Designing a minibinder for an antitoxin domain protein

Our starting design is a helical minibinder of 77 residues, set against an antitoxin Xre/MbcA/ParS-like toxin-binding domain-containing protein. Every structure and every effect on binding described here comes from computer prediction, not from a laboratory test.

The target: MDILKLDTKTQSNLTLQLFKILENWHLEDIEQLKLLDLYGVIKPRHLCLYKNLYKLFDFDERLIKRTEIILGVSESLGTTFPINKEYGAIWLKRPVKKFKHKTPLELMLSGDTGMMRVWYFLDCTQGWKN

The starting binder: MSARERESREVFRDARRMAFRAYEKGDPEGKEASRLLLFFQMWRLNIISSEYAEAVIRSYPSPLARRLLRLLRREQQ

In silico complex, binder last:
Amino acid sequence: MDILKLDTKTQSNLTLQLFKILENWHLEDIEQLKLLDLYGVIKPRHLCLYKNLYKLFDFDERLIKRTEIILGVSESLGTTFPINKEYGAIWLKRPVKKFKHKTPLELMLSGDTGMMRVWYFLDCTQGWKN
Amino acid sequence: MSARERESREVFRDARRMAFRAYEKGDPEGKEASRLLLFFQMWRLNIISSEYAEAVIRSYPSPLARRLLRLLRREQQ
Repeated sequence: MDILKLDTKTQSNLTLQLFKILENWHLEDIEQLKLLDLYGVIKPRHLCLYKNLYKLFDFDERLIKRTEIILGVSESLGTTFPINKEYGAIWLKRPVKKFKHKTPLELMLSGDTGMMRVWYFLDCTQGWKN
Repeated sequence: MSARERESREVFRDARRMAFRAYEKGDPEGKEASRLLLFFQMWRLNIISSEYAEAVIRSYPSPLARRLLRLLRREQQ
């Protein structure tokens, strides 16, 4: 399946939005790389080159998949914690009973399945409110 | 919450649920849903223009794409 073909301006804006989200979650560079599925591909000390758009990501199928999930989790956290957005970042780092007392961030760092579990959990908690 | 807001949330929830199936089973309809959801979210975040978003969403023949296109047009007004 062909990957999404975005022009350079769109890819740059998407990149900036991704890093805005990841920085608002107060993640270390290694954690950001793991969520993007780029750990071991881009060294942590070089990540800043992508954050300032000096280097550009190639949005392949895997990065598009991670992008969808990160945007989805961010949107769902905003809906869950509408008054103080910092609570979303805090929530990611607190143990959750349904996750066998692991943090949502621990699940997300474990890979695709963990990231989807966190997104699905947030979706279920919103389903019957409003 | 207005009827418009309720319909909007329902369409997005339907799209998310179909996208979850794509990640679990590789379902073609679910993969389409996740792409449509991504483009709609990019539009809401001002990453792409209304014209670009409409063109992409219109290119999909599914009922979900038609629902999203209608929603996008209403949100512009």

On the binder's first helix, Arg16 and Arg17 form salt bridges with the target's Asp123, while Phe20 lies against the target's Met116, Trp119, Tyr120 and Asp123. The second helix runs past the target's Glu68 and Glu75, and with the following loop it reaches a patch around the target's Thr10, Asn13, Leu14 and Gln17. All mutations are in the binder, and each design is built on and compared with the best design so far.

Does changing leucine 37 to methionine, in the second helix, help or harm binding? Neither, by the prediction. Leu37 has no steady partner, and methionine only grazes the target's Trp119, probably too lightly to matter. We keep the starting design.

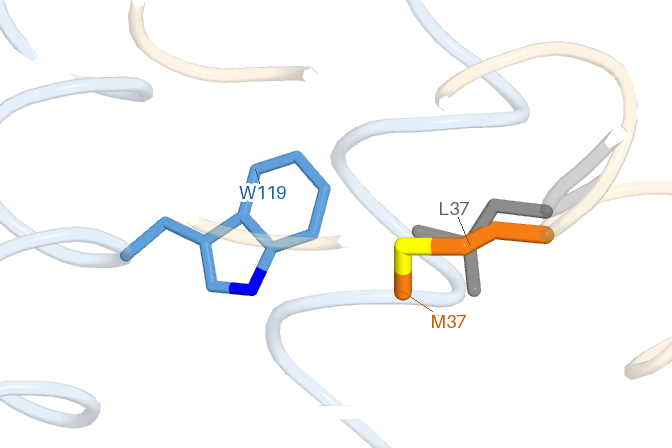
Leucine 37 to methionine beside the target's Trp119, with the old side chain gray, the new one orange and target residues blue. Only one of the repeated predictions is pictured each time, with dashes for its possible hydrogen bonds; some don't hold up in repeat predictions, and the text doesn't count them.

If we swap arginine 9 to methionine in the first helix, does the binder hold on any differently? Not really, the model says. Arginine brushes the target's Lys129 and Asn130, and methionine brushes its Gly127, so one faint contact replaces another. We leave this mutation behind.

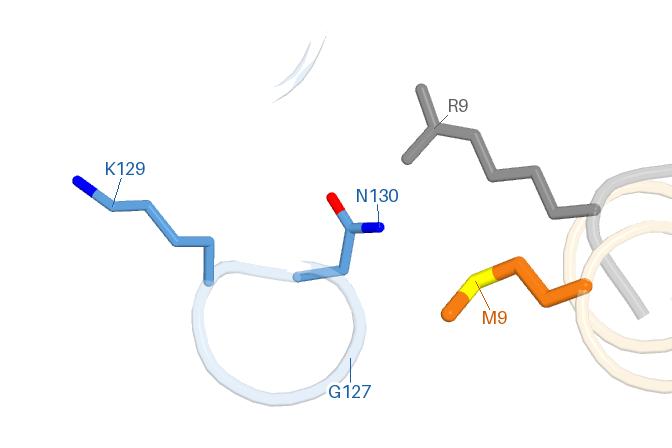
Arginine 9 to methionine, with the target's Gly127, Lys129 and Asn130.

Is it a good idea to combine isoleucine 47 to threonine with tyrosine 52 to histidine? Predicted binding drops, so we discard the pair. In the loop, Ile47 rests against the target's Asn13, Leu14 and Gln17, whereas threonine keeps only Asn13. Position 52, in the third helix, makes glancing contact either way. Lost nonpolar packing in the loop is a plausible cause, though we cannot separate the mutations.

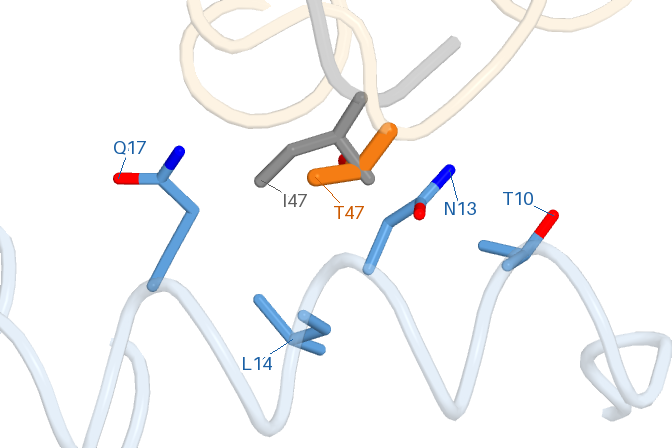
Isoleucine 47 to threonine, with the target's Thr10, Asn13, Leu14 and Gln17.

Does glutamine 41 to alanine, in the second helix, improve binding? No, it is predicted to be roughly neutral, and is not kept. Glutamine hydrogen bonds to the target's Glu75, and alanine makes no steady contact. That bond seems to be worth little, perhaps because water serves both partners about as well.

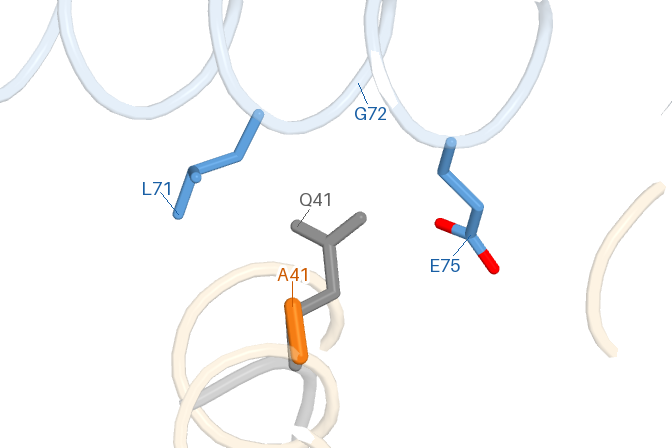
Glutamine 41 to alanine, with the target's Leu71, Gly72 and Glu75.

Next door, does methionine 42 to serine push affinity up or down? Down, in the prediction. Methionine sits against the target's Leu6 and Leu14, while small, polar serine scarcely reaches Leu14. The binder's Phe20 and Leu38 also lose contacts. Those target leucines apparently need a sizeable nonpolar partner, so Met42 stays.

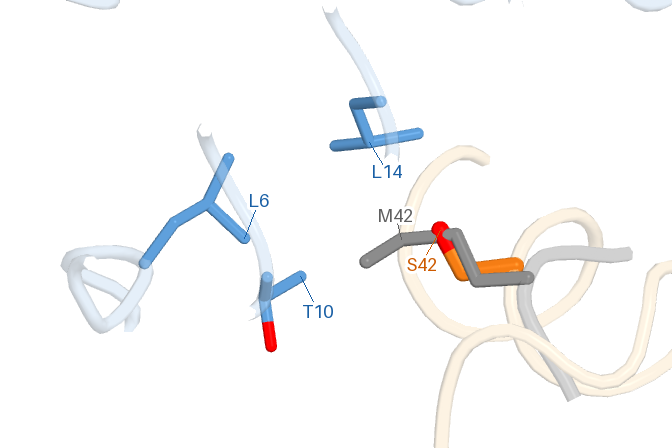
Methionine 42 to serine, with the target's Leu6, Thr10 and Leu14.

What do glutamine 41 to phenylalanine and isoleucine 47 to asparagine together do to affinity? They are predicted to reduce it sharply, and neither is kept. Phenylalanine trades the hydrogen bond for packing against the target's Leu71, Gly72, Glu75 and Trp119, while asparagine only skims the patch that isoleucine covered. A polar residue at 47 again accompanies a loss, but the bulky ring could share the blame.

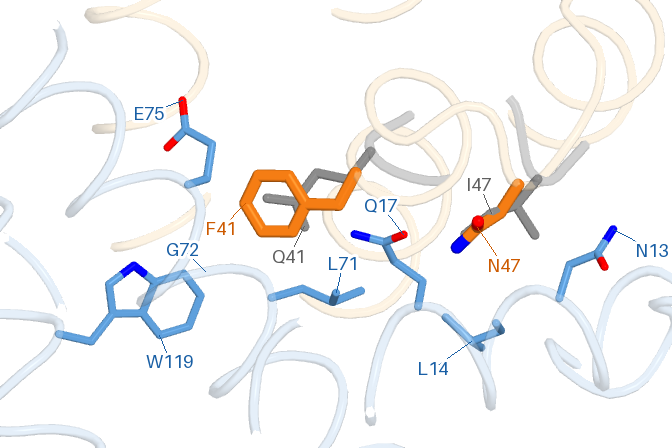
Glutamine 41 to phenylalanine and isoleucine 47 to asparagine, with the target's Asn13, Leu14, Gln17, Leu71, Gly72, Glu75 and Trp119.

Does isoleucine 47 to valine help or harm? It helps predicted binding, and this becomes the best design so far. Valine preserves the packing against the target's Asn13, Leu14 and Gln17, and its backbone now hydrogen bonds to Asn13. Elsewhere, the binder's Arg16 takes over from Arg44 in pairing with the target's Glu75. A shorter side chain that is still nonpolar may let the loop settle closer.

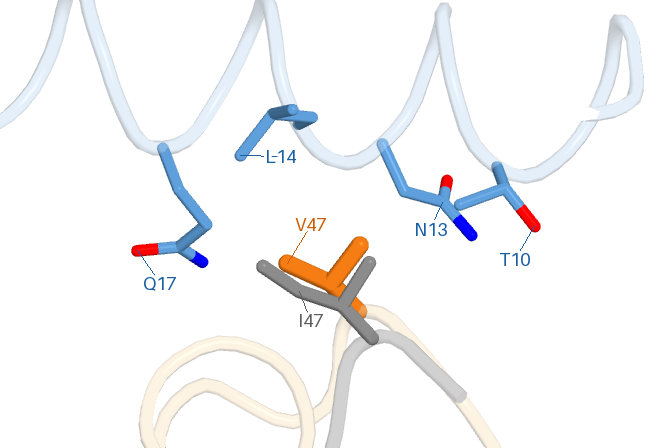
Isoleucine 47 to valine, with the target's Thr10, Asn13, Leu14 and Gln17.

With alanine 19 to isoleucine in the first helix, does the binder hold on any differently? Yes, it is predicted to hold better, and we carry this mutation forward with Val47. Alanine has no steady contact, but isoleucine reaches the target's Trp119, and the binder's Phe12 comes to rest against the target's Glu75. Covering more of the tryptophan's broad ring with a nonpolar group probably explains the gain.

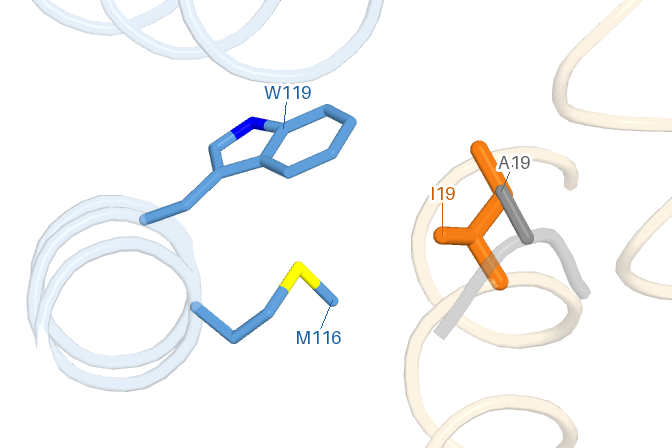
Alanine 19 to isoleucine, with the target's Met116 and Trp119.

Is serine 50 to alanine, in the third helix, a good idea or a bad one? Neither, since predicted binding holds steady. The position makes no lasting contact with the target before or after, so we keep the serine.

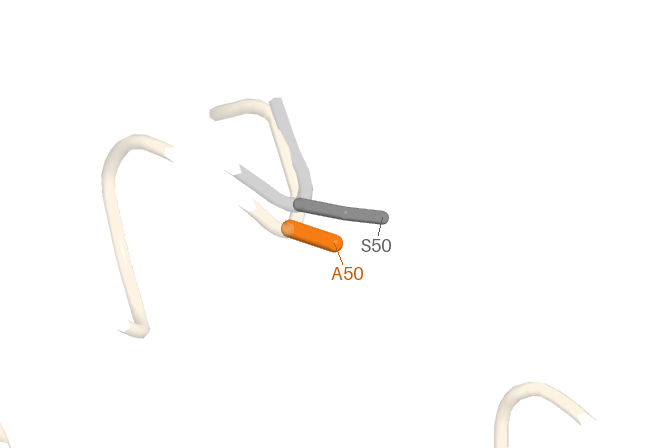
Serine 50 to alanine, with no target residue near enough to be drawn.

Does arginine 35 to glutamate, in the second helix, improve binding? No, the predicted effect is about neutral, and we do not adopt it. Arginine forms salt bridges with the target's Glu61 and Glu68, whereas glutamate lies against the target's Leu4. Since even reversing the charge is tolerated, those bridges appear dispensable.

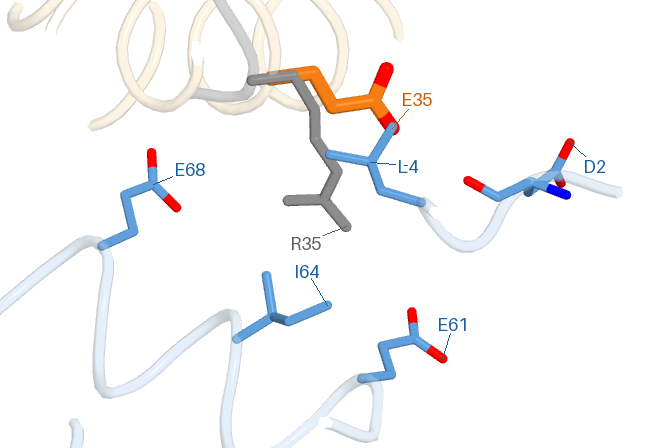
Arginine 35 to glutamate, with the target's Asp2, Leu4, Glu61, Ile64 and Glu68.

Which way does affinity move with phenylalanine 12 to leucine plus leucine 45 to alanine? Far down, according to the model, so both are dropped. In the first helix, leucine only grazes the target's Glu75, where phenylalanine packed. In the second, alanine loses Leu45's contact with the target's Gln17. The binder's Arg16 also parts from Glu75. Both side chains shrink, and this design cannot tell us which matters more.

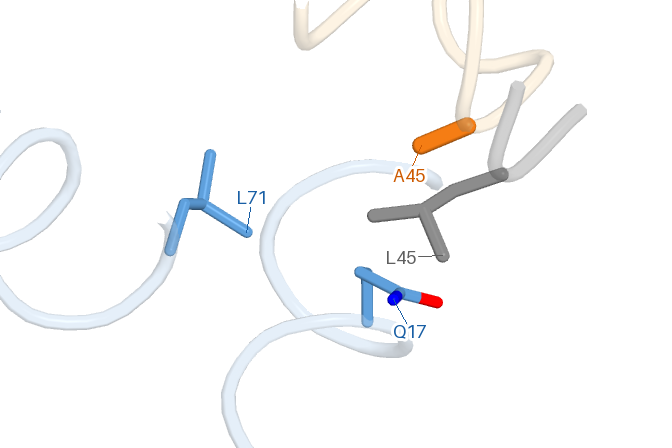
Leucine 45 to alanine, with the target's Gln17 and Leu71.

What happens to affinity if we pair arginine 35 to glutamate with tyrosine 52 to arginine? The prediction leaves it about where it was, and the best design so far stands. Glutamate again exchanges the salt bridges for contact with the target's Leu4. Arginine at 52 brushes the target's Ile3 and Lys5, as tyrosine brushed its Leu6 and Thr10, suggesting a peripheral position.

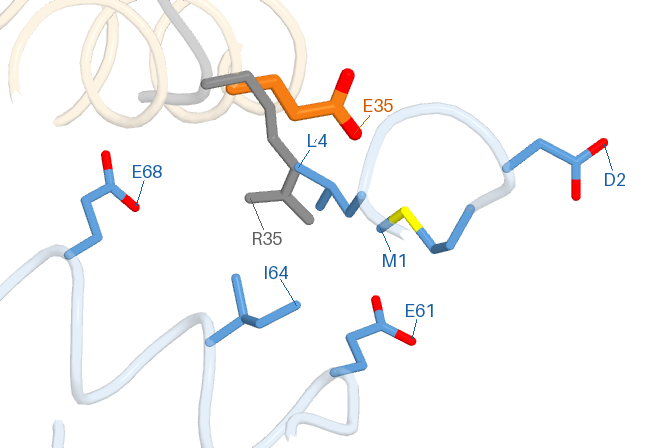
Arginine 35 to glutamate, with the target's Met1, Asp2, Leu4, Glu61, Ile64 and Glu68.

Does leucine 45 to threonine help or harm? It harms predicted binding greatly, and Leu45 stays. Threonine hardly reaches the target's Gln17, and the binder's Phe12, Arg16 and Gln41 all lose contacts with the target's Glu75. Alanine here also came with a large loss, so leucine's length and nonpolar bulk may help seat the wider interface.

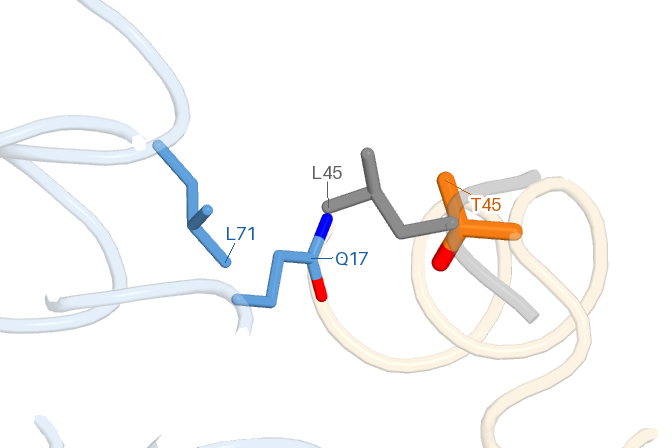
Leucine 45 to threonine, with the target's Gln17 and Leu71.

If we make alanine 22 to glycine and glutamine 41 to leucine, does the hold change? Yes, it is predicted to strengthen, and both join the best design so far. Position 22, in the first helix, has no steady contact either way. Gln41 had by now been packing against the target's Leu71 and Glu75 and hydrogen bonding to the Leu71 backbone; leucine keeps the packing without the bond. The binder's Leu37 also meets the target's Trp119. Leucine may suit the nonpolar surface of Leu71 better, but neither mutation is tested alone, so the credit goes to the pair.

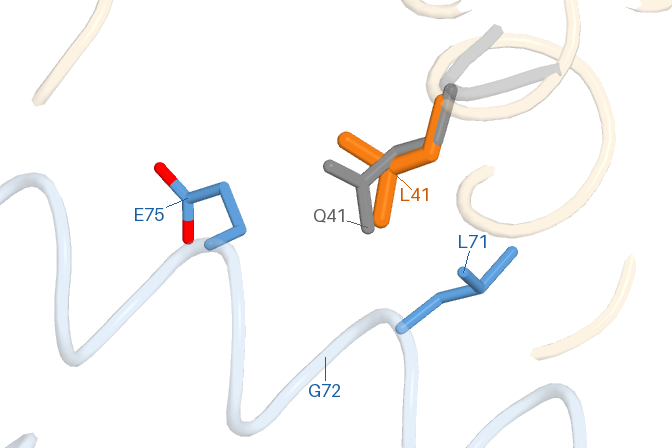
Glutamine 41 to leucine, with the target's Leu71, Gly72 and Glu75.

Is arginine 16 to histidine, in the first helix, a good idea? Predicted binding falls steeply, so we keep arginine. It forms salt bridges with the target's Glu75 and Asp123, lies against Trp119 and hydrogen bonds to Gln126. Histidine packs against the target's Trp119, Asp123 and Cys124 and hydrogen bonds to Asp123, but makes no salt bridge. The binder's Arg17 and Phe20 lose their hold on Asp123 too. Shorter and mostly uncharged, histidine seems unable to span the acidic residues.

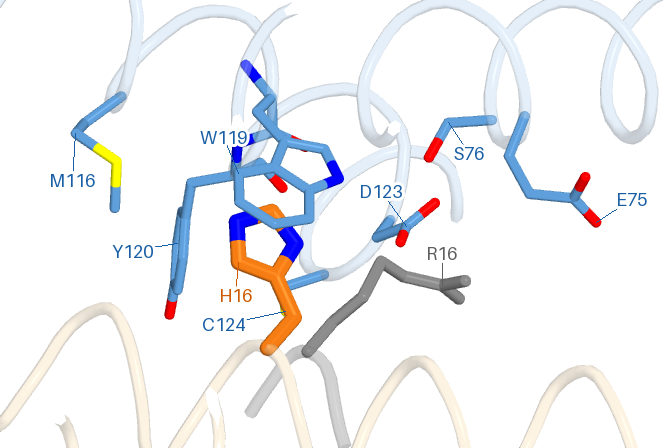
Arginine 16 to histidine, with the target's Glu75, Ser76, Met116, Trp119, Tyr120, Asp123 and Cys124.

Does arginine 16 to leucine improve binding? No, the prediction is much worse, and arginine stays. Leucine rests against the target's Trp119, Tyr120 and Asp123 but gives up arginine's salt bridges and hydrogen bond, and the binder's Arg17 and Phe20 again lose contacts. As with histidine, packing apparently cannot replace a long, positively charged side chain.

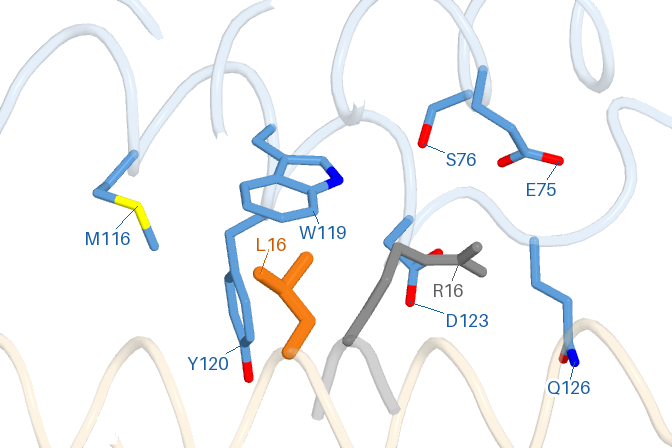
Arginine 16 to leucine, with the target's Glu75, Ser76, Met116, Trp119, Tyr120, Asp123 and Gln126.

The best design overall carries isoleucine 47 to valine, alanine 19 to isoleucine, alanine 22 to glycine and glutamine 41 to leucine. It is predicted to bind far better than the start, with a confidently modelled interface.

Its sequence: MSARERESREVFRDARRMIFRGYEKGDPEGKEASRLLLFFLMWRLNVISSEYAEAVIRSYPSPLARRLLRLLRREQQ

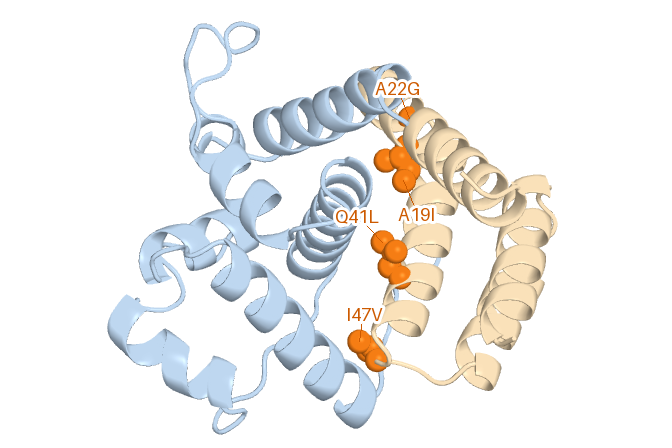
The final complex, with the target pale blue, the binder pale orange and the side chains that differ from the start as orange spheres.

So what does this target want from a binder? The predictions favor arginine at binder position 16, linking the target's Glu75 and Asp123, with nonpolar cover for its Trp119 from Ile19 and the untested Phe20. They favor sizeable nonpolar side chains at 42 and 45, methionine against the target's Leu14 and leucine against its Gln17, and a compact valine at 47 beside its Asn13. Leucine at 41 is favored in company with Gly22. The changes tried at 9, 35, 37 and 50 make little predicted difference, and 52 appears peripheral. The predictions argue against removing the charge and reach at 16, against small or polar residues at 42 and 45, and, less certainly because other mutations came along, against polar residues at 47.